# Sequence changes in an antibody Fv directed at a CSD domain-containing protein

The target was a CSD domain-containing protein.

Target sequence: MMEGTVKWFNIKKGYGFITGDDGEDYFVHYTAIKDQAFVHDNDRVSFDTAQTERGKQAQNVVPLGD

Starting antibody Fv, numbered sequentially along each chain: VH: EVQLQQSGPELVKPGASVKMSCKASGYTVTDVSTHWNKQSHGKSLEWIGYILLNNGKAGYNHKFKGKATLTVDKSSSTAYMDVRTLTSEDSAVYYCGRVNEFGLTYWGQGTTLTVSS VL: DVLMTQTPLSLPVSLGDQASISCRSSQTLSSDESKQLIEWYLQKPGQSPKLLIYKASERASGVPDRFSGSGSGTDFTLKISRVEAEDLGVYYCFQDGNDQSTFGGGTKLEIK

Computed backbone of the complex, before any changes:
Amino acid sequence: MMEGTVKWFNIKKGYGFITGDDGEDYFVHYTAIKDQAFVHDNDRVSFDTAQTERGKQAQNVVPLGD
Amino acid sequence: EVQLQQSGPELVKPGASVKMSCKASGYTVTDVSTHWNKQSHGKSLEWIGYILLNNGKAGYNHKFKGKATLTVDKSSSTAYMDVRTLTSEDSAVYYCGRVNEFGLTYWGQGTTLTVSS
Amino acid sequence: DVLMTQTPLSLPVSLGDQASISCRSSQTLSSDESKQLIEWYLQKPGQSPKLLIYKASERASGVPDRFSGSGSGTDFTLKISRVEAEDLGVYYCFQDGNDQSTFGGGTKLEIK
């Protein structure tokens, strides 16, 4: 489990990227976010990492409280 | 694999309202929103707004705020657009489209609205 | 709001010609290469629009490789390397902004 910051999220298309605290960018689809919620630019999140042939992905994304 | 069927043509009088529908058959997990677009005869496309499939939250082109209202019925996979206080300037073909990460990948066939006294 | 200006408005060609369509935004759309917001659509006569290009340069499924998109910042281009009769119609660029999305005014590709 890693923490990071939402780099950007396109609400209309339901995807974006998280910059992990490791400095790497992770793709996020809204279906990987708790309760299929949307996030906003600069939100803090926790997430699990996955590596695929096409890049790094975030899974089990949970917004960290305000 | 998603097909969008829009409601049939409408002939209405000025001052009335119309509600048109966009029913989806099929579904993918990447489908996020339904967008609506207007095209007056011989003119360019105009974006009206979007509605999120999961929670019904809508966003509108500033030009269409107060003119169009978007709703969705998840149980029937149907999006709706209500256009109020009709004038001849509202006569157009209206398209719905489903948006995924690529963009407006699936389009309906269009609903022709004619506003005539 | 972002204005999208397409040129030319009408593009008469002979079959087999190369065609080039320009789309300029009133604002820089993204400095982040991962967030490219430009799409291109073709509306053939009597049909609904179809997605051709997304992320400024990526061809949608089934789109022939004679279509190519390029550009960044404020200037975007769609090229057709050898125009075929099935390519005729109106081409629209589209920007997907956070609050507002905008079509260009369209470019009609037609035979001389």

No binding was measured; every structure and every effect described here was computed with a structure prediction model.

## Heavy-chain Asp31→Ser, heavy-chain Ser33→Gly and light-chain Asp99→Gly

The effect of heavy-chain Asp31→Ser and Ser33→Gly with light-chain Asp99→Gly on target engagement was predicted to be reduced relative to the starting design, which remained the incumbent. In CDR-H1, the Ser33 side chain had hydrogen-bonded to the backbone of target Lys12, while Asp31 and light-chain Asp99 (CDR-L3) made only marginal contacts with target Tyr30 and Lys12. The candidate was not placed reliably on the target. Glycine has no side chain to replace the serine hydrogen bond, which may have contributed, but the three swaps were not separated.

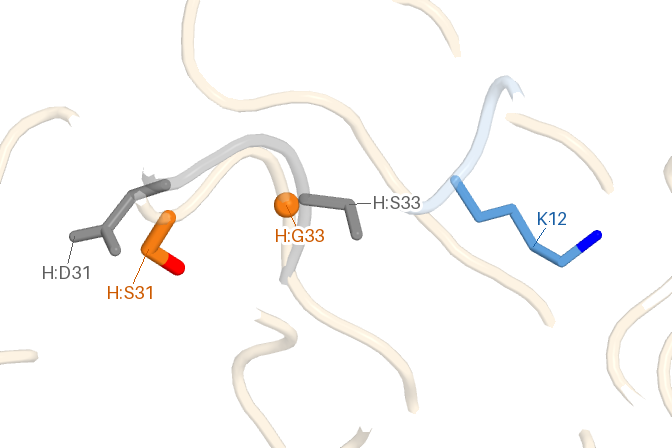
Close-up of heavy-chain Ser33→Gly and Asp31→Ser beside target Lys12, with the old side chains in gray, the new ones in orange and the target in blue. Dashes in these pictures mark polar contacts in a single prediction; the discussion ignores those that don't recur across predictions.

## Heavy-chain Thr105→Ser

Introduced into this binder, heavy-chain Thr105→Ser was predicted to be a neutral change for binding, and the incumbent was kept. This CDR-H3 residue had no lasting contact with the target as threonine or as serine. Both side chains are small and carry a hydroxyl, consistent with the small effect. Elsewhere, light-chain Ser34 lost its hydrogen bond to target Trp8.

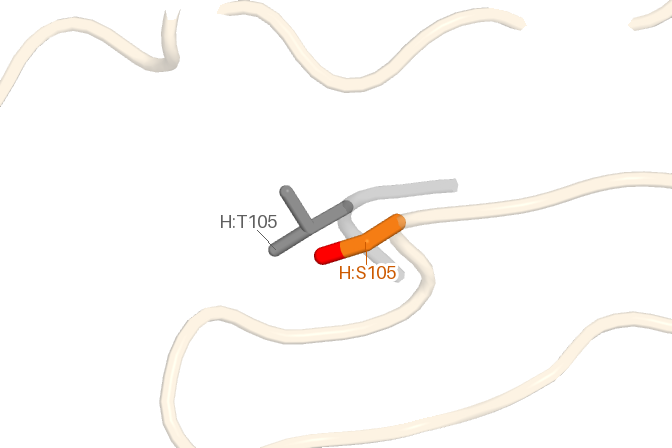
Close-up of heavy-chain Thr105→Ser, with no target residue near enough to be drawn.

## Heavy-chain Asn100→Thr and light-chain Asp32→Tyr

Owing to heavy-chain Asn100→Thr and light-chain Asp32→Tyr, the complex was predicted to weaken, and neither swap was carried forward. Light-chain Asp32, in CDR-L1, had formed a salt bridge with target Lys7 and a hydrogen bond to target Trp8; heavy-chain Asn100, in CDR-H3, had only grazed target Lys13. The candidate gave no dependable placement. Tyrosine lacks the negative charge needed for the Lys7 salt bridge, a plausible but unisolated cause.

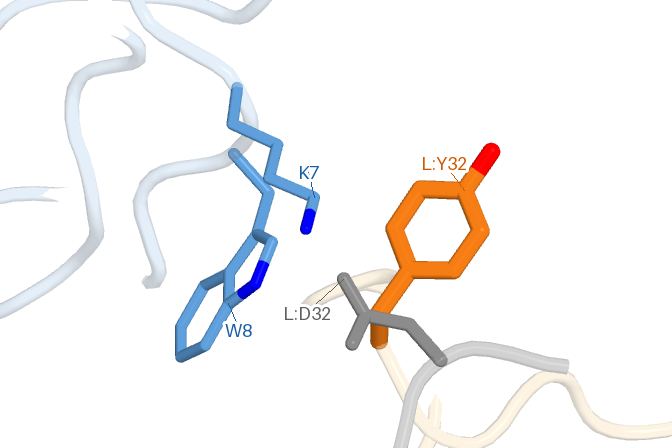
Close-up of light-chain Asp32→Tyr near target Lys7 and Trp8.

## Heavy-chain Thr30→Phe and heavy-chain Asp31→Gly

The effect of heavy-chain Thr30→Phe and Asp31→Gly on target engagement was predicted to be comparable to the incumbent, which was retained. In CDR-H1, Thr30 had made no stable contact, whereas Phe30 packed against target His29. Asp31 gave up a slight contact with target Tyr30 on becoming glycine, and neighboring Ser33 gained packing against target Lys12. The added aromatic contact was apparently not enough to shift the overall prediction.

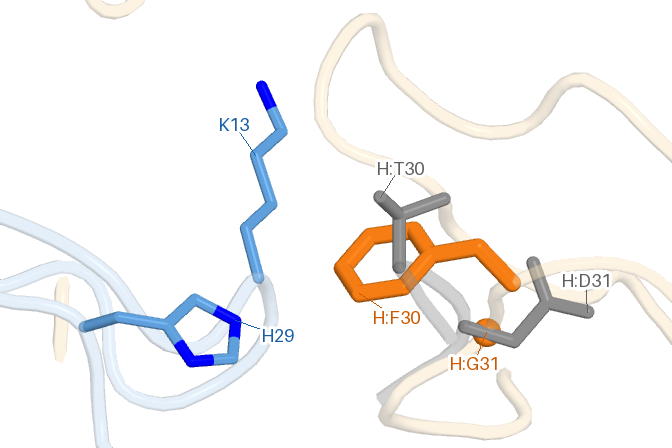
Close-up of heavy-chain Thr30→Phe and Asp31→Gly near target Lys13 and His29, with the old binder laid onto the new pose.

## Heavy-chain Val32→Pro, heavy-chain Leu52→Arg and light-chain Asp32→Thr

Introduced into this binder, heavy-chain Val32→Pro and Leu52→Arg with light-chain Asp32→Thr were predicted to be a setback for binding, and the incumbent stood. Val32 (CDR-H1) had packed against target Lys12, Lys13, Gly14, Tyr30 and Phe38, and Leu52 (CDR-H2) against target Ile11 and Phe38. Light-chain Asp32 had supplied the Lys7 salt bridge and Trp8 hydrogen bond. No trustworthy interface was predicted for the candidate. Arginine would have put a charge where leucine made nonpolar contacts, one possible reason among three simultaneous swaps.

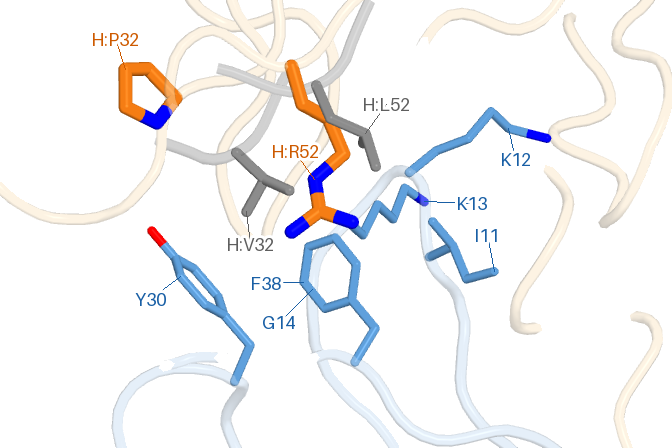
Close-up of heavy-chain Val32→Pro and Leu52→Arg around target Ile11, Lys12, Lys13, Gly14, Tyr30 and Phe38, with the variant laid onto the earlier design's pose.

## Heavy-chain Val32→Leu and light-chain Asp32→Asn

Owing to heavy-chain Val32→Leu and light-chain Asp32→Asn, the complex was predicted to strengthen, and both swaps entered the new incumbent. Leu32 initially showed none of valine's stable contacts. Light-chain Asn32 lost the Lys7 salt bridge, but its side chain hydrogen-bonded to the Lys7 backbone and to target Asn42, while its own backbone hydrogen-bonded to target Asp41, which it also packed against. Removing a negative charge may have eased the approach to Asp41. The gain cannot be assigned to either swap alone.

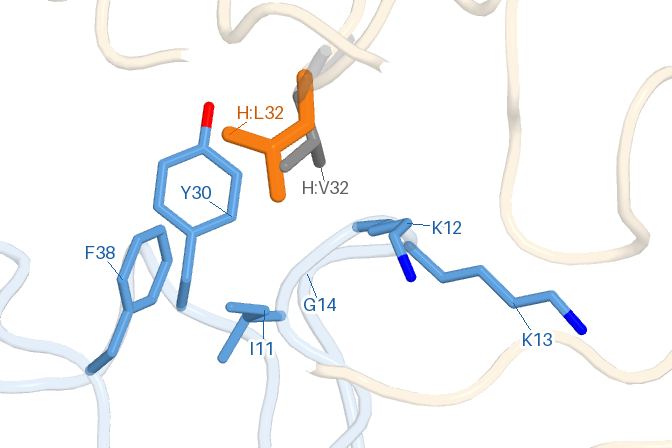
Close-up of heavy-chain Val32→Leu near target Ile11, Lys12, Lys13, Gly14, Tyr30 and Phe38.

## Heavy-chain Thr105→Ser, light-chain Lys35→Glu and light-chain Asn98→Ser

The effect of heavy-chain Thr105→Ser with light-chain Lys35→Glu and Asn98→Ser on target engagement was predicted to be reduced relative to the incumbent, which was unchanged. In CDR-L3, the Asn98 side chain had hydrogen-bonded to the backbones of target Phe9 and Ile11 and packed on Ile11; Ser98 kept only fleeting contacts with Ile11 and Lys12. Neither residue 105 nor light-chain residue 35 touched the target steadily before or after. The shorter serine side chain may explain the lost contacts, though not necessarily the outcome.

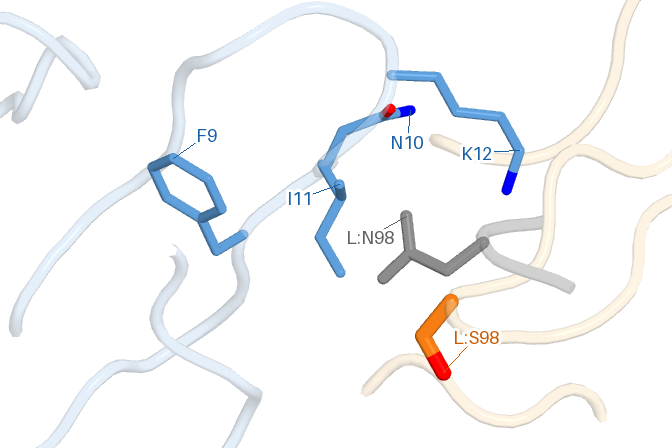
Close-up of light-chain Asn98→Ser near target Phe9, Asn10, Ile11 and Lys12.

## Heavy-chain Thr34→Ala, heavy-chain Thr105→Ser and light-chain Asn98→Ser

Introduced into this binder, heavy-chain Thr34→Ala and Thr105→Ser with light-chain Asn98→Ser were predicted to be an improvement for binding, and all three joined the incumbent. Heavy-chain residues 34 and 105 still made no steady contact, but Ser98 now hydrogen-bonded through its backbone to target Lys12. Nearby, the heavy-chain His35 side chain gained a hydrogen bond to the Lys12 backbone, Trp47 packed on Lys12, and Leu52 packed on target Tyr30. Because Ser105 and Ser98 were also in the previous candidate, its setback may have come from Lys35→Glu, unless Thr34→Ala compensated here.

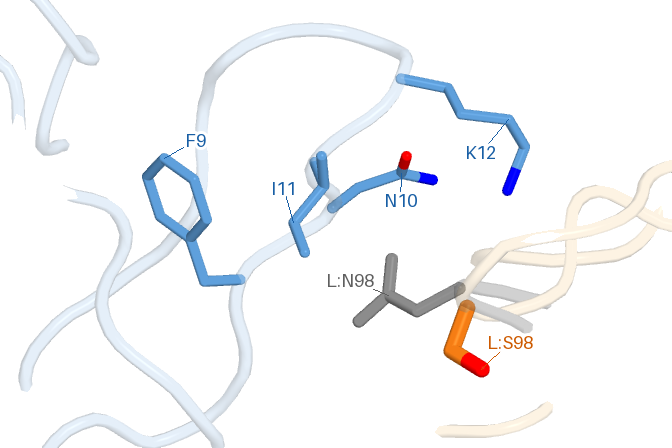
Close-up of light-chain Asn98→Ser beside target Phe9, Asn10, Ile11 and Lys12.

## Light-chain Asp96→Asn and light-chain Ser101→Lys

Owing to light-chain Asp96→Asn and Ser101→Lys, the complex was predicted to weaken greatly, and the incumbent was kept. Asp96, in CDR-L3, had formed salt bridges with target Lys12 and Lys13 and a hydrogen bond to target Asn10, while Ser101 lay at the margin of Lys12. The candidate had no reliable predicted placement. Together the swaps removed a negative charge and added a positive one beside a lysine pair, a likely electrostatic penalty, though their shares are unknown.

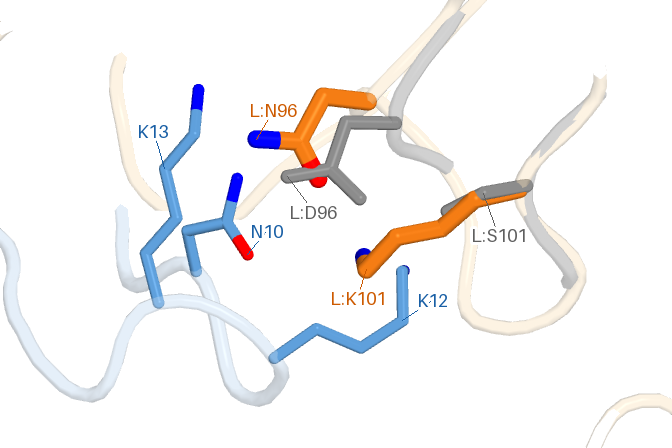
Close-up of light-chain Asp96→Asn and Ser101→Lys near target Asn10, Lys12 and Lys13, with the variant laid onto the earlier design's pose.

## Heavy-chain Leu104→Glu

The effect of heavy-chain Leu104→Glu on target engagement was predicted to be improved relative to the incumbent, and the swap was carried forward. Leu104, in CDR-H3, had made no stable contact; Glu104 formed a salt bridge with target Arg54. This pairing of opposite charges is the most direct explanation for the gain. Other contacts shifted too: the Ser33 side chain moved its hydrogen bond from the Lys12 backbone to that of Lys13, and Leu32 packed on target Tyr30.

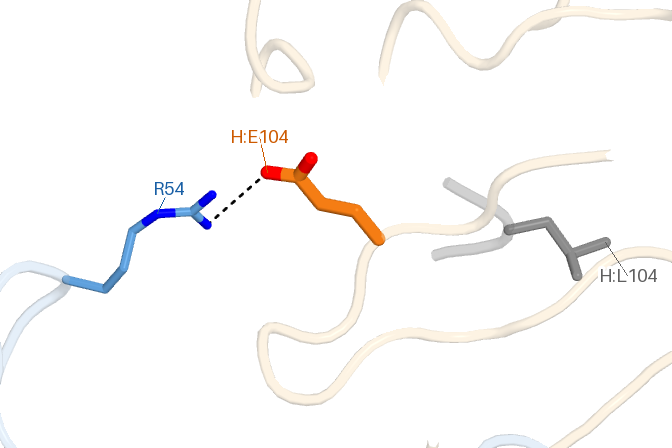
Close-up of heavy-chain Leu104→Glu near target Arg54, with the old binder laid onto the new pose.

## Heavy-chain His35→Glu

Introduced into this binder, heavy-chain His35→Glu was predicted to be a severe setback for binding, and the incumbent was retained. The His35 side chain, in CDR-H1, had hydrogen-bonded to the Lys12 backbone and packed on target Lys12 and Lys13. Glu35 formed a salt bridge with Lys13 but lost those contacts. The new charge pair evidently did not compensate in the prediction, perhaps because the aromatic packing was gone.

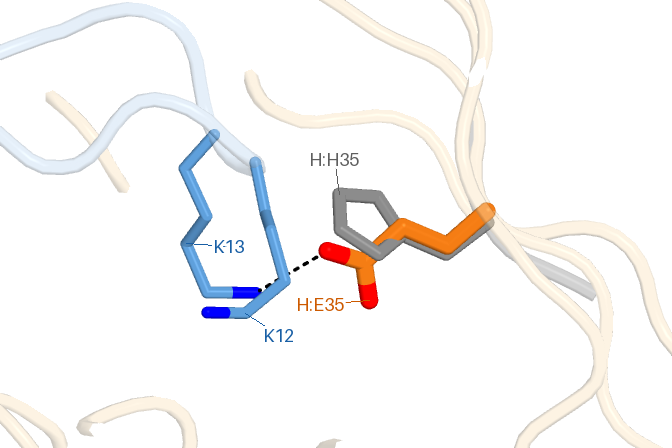
Close-up of heavy-chain His35→Glu near target Lys12 and Lys13.

## Heavy-chain Leu32→Tyr

Owing to heavy-chain Leu32→Tyr, the complex was predicted to weaken, and leucine was kept. Tyr32 preserved the packing on target Tyr15, His29 and Tyr30 and the backbone hydrogen bond to Tyr30, and it added packing on target Phe27. Ser33 also gained a side-chain hydrogen bond to the Lys12 backbone. The contacts therefore do not explain the decline.

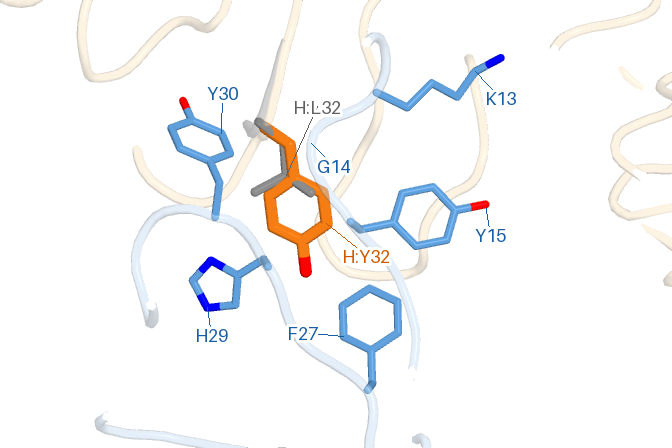
Close-up of heavy-chain Leu32→Tyr near target Lys13, Gly14, Tyr15, Phe27, His29 and Tyr30.

## Heavy-chain Val99→Tyr and light-chain Ser101→Arg

The effect of heavy-chain Val99→Tyr and light-chain Ser101→Arg on target engagement was predicted to be strongly reduced relative to the incumbent, which was unchanged. In CDR-H3, Val99 had packed on target Lys13 and Tyr15; Tyr99 kept only Lys13. In CDR-L3, Arg101 packed on Lys12, where serine had made slight contact. Placing arginine beside a lysine may have been unfavorable because both are positively charged, but the swaps were not tested apart.

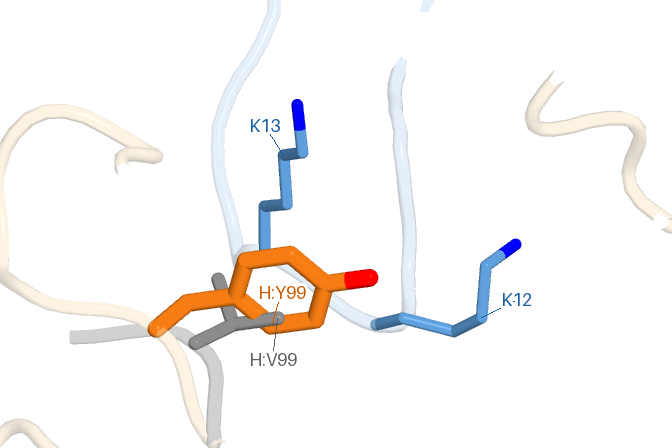
Close-up of heavy-chain Val99→Tyr near target Lys12 and Lys13, with the old binder laid onto the new pose.

## Heavy-chain Ser33→Glu and heavy-chain Phe102→Trp

Introduced into this binder, heavy-chain Ser33→Glu and Phe102→Trp were predicted to be a major setback for binding, and neither was adopted. Glu33 still packed on target Lys13 but lost serine's hydrogen bond to its backbone. Trp102, in CDR-H3, kept phenylalanine's packing on Arg54 and added Phe27. Meanwhile, Leu32 lost its packing on Tyr15 and His29 and its backbone hydrogen bond to Tyr30. The bulkier side chains may have disturbed this neighborhood, though which one mattered is unclear.

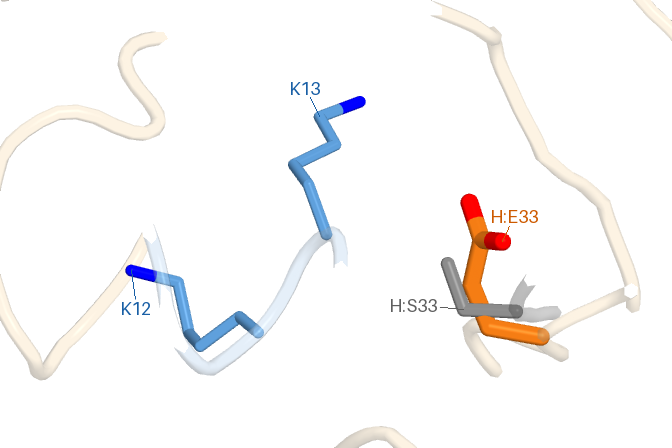
Close-up of heavy-chain Ser33→Glu near target Lys12 and Lys13.

## Light-chain Ser34→Val and light-chain Lys35→Ile

Owing to light-chain Ser34→Val and Lys35→Ile, the complex was predicted to weaken substantially, and the incumbent stood. In CDR-L1, Ser34 had packed on target Lys7, while Lys35 had packed on Trp8 and formed a salt bridge with Asp41. Val34 made only a faint contact with Trp8, Ile35 made no stable one, and the binding pose shifted. Isoleucine cannot replace lysine's charge, which probably contributed to the loss.

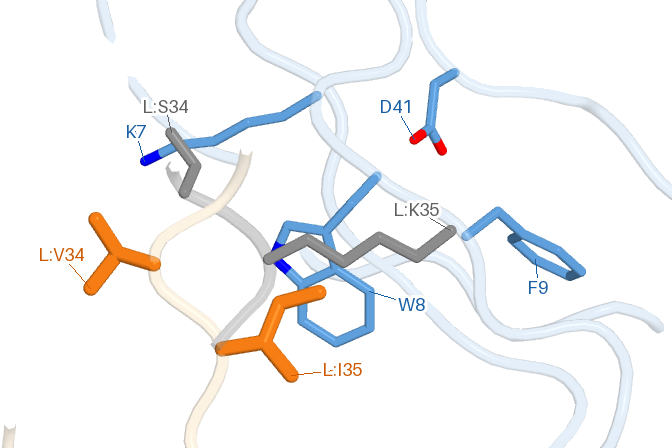
Close-up of light-chain Lys35→Ile and Ser34→Val near target Lys7, Trp8, Phe9 and Asp41.

## Heavy-chain Gly103→His

The effect of heavy-chain Gly103→His on target engagement was predicted to be reduced relative to the incumbent, which kept its glycine. In CDR-H3, the Gly103 backbone had hydrogen-bonded to target Tyr15; His103 packed on Tyr15 instead. Leu32 and Val99 both lost their packing on that tyrosine. Histidine's greater bulk may have displaced these neighbors.

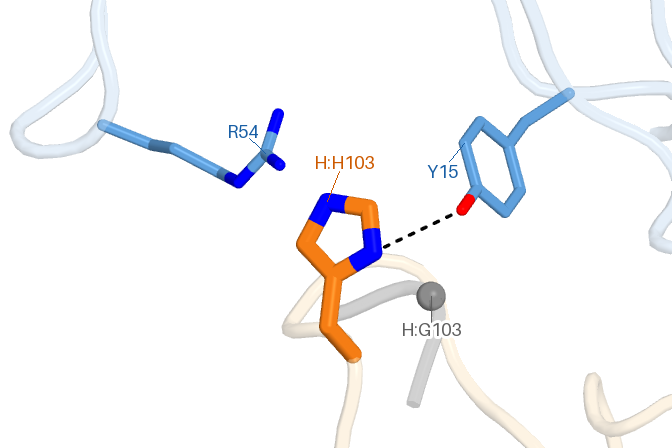
Close-up of heavy-chain Gly103→His near target Tyr15 and Arg54, with the old binder laid onto the new pose.

## Heavy-chain Leu32→Val and heavy-chain Ser105→Thr

Introduced into this binder, heavy-chain Leu32→Val and Ser105→Thr were predicted to be a large setback for binding, and both were rejected. Val32 packed on target Gly14, His29 and Tyr30, but lost leucine's packing on Tyr15 and its backbone hydrogen bond to Tyr30. Residue 105 remained only marginally near Lys13. Valine's smaller side chain may account for the lost Tyr15 contact, although the two swaps were tested together.

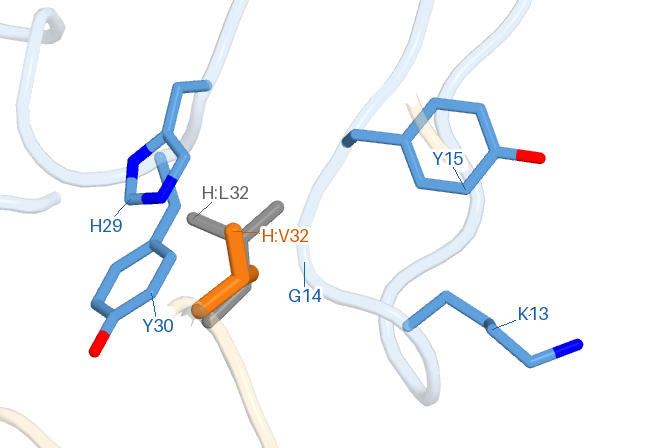
Close-up of heavy-chain Leu32→Val near target Lys13, Gly14, Tyr15, His29 and Tyr30.

## Overall best design

The overall best was the incumbent established by heavy-chain Leu104→Glu. It also carried heavy-chain Val32→Leu, Thr34→Ala and Thr105→Ser, and light-chain Asp32→Asn and Asn98→Ser. It was predicted to be a large improvement over the starting design, with moderate confidence in its interface.

Final sequence: VH: EVQLQQSGPELVKPGASVKMSCKASGYTVTDLSAHWNKQSHGKSLEWIGYILLNNGKAGYNHKFKGKATLTVDKSSSTAYMDVRTLTSEDSAVYYCGRVNEFGESYWGQGTTLTVSS VL: DVLMTQTPLSLPVSLGDQASISCRSSQTLSSNESKQLIEWYLQKPGQSPKLLIYKASERASGVPDRFSGSGSGTDFTLKISRVEAEDLGVYYCFQDGSDQSTFGGGTKLEIK

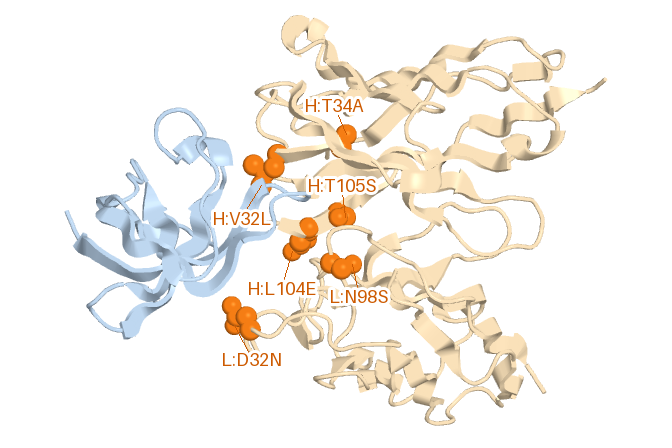
The whole final complex, with the target in pale blue, the binder in pale orange and the side chains that differ from the start shown as orange spheres.

## What this target wants from a binder

The predictions favored matching the target's charges. Heavy-chain Glu104 opposite Arg54 had the clearest support, since it was tested alone. Light-chain Asp96 appeared valuable opposite Lys12 and Lys13, and light-chain Lys35 opposite Asp41, although swaps there were always combined with others. Added positive charge at light-chain position 101, near Lys12, is best avoided: lysine and arginine both accompanied large predicted losses.

Charge alone was not sufficient. Heavy-chain His35 was favored over glutamate despite the latter's salt bridge with Lys13, which supports keeping a side chain that packs on the lysines and hydrogen-bonds to the Lys12 backbone. At heavy-chain position 33, small, polar serine looked preferable to glycine or glutamate, with the caveat that both came with other swaps.

Around Tyr15, His29 and Tyr30, the predictions favored a medium-sized nonpolar side chain at heavy-chain position 32. Leucine outperformed tyrosine in a direct test; the evidence against valine and proline was confounded. Heavy-chain Gly103 should stay small, and nonpolar Leu52 suits the surface near Tyr30 and Phe38.

Light-chain Asn32 was part of an improved combination and offers polar contacts to Lys7 and Asp41. Light-chain Ser98 was compatible with improvement, but its own contribution remains unresolved.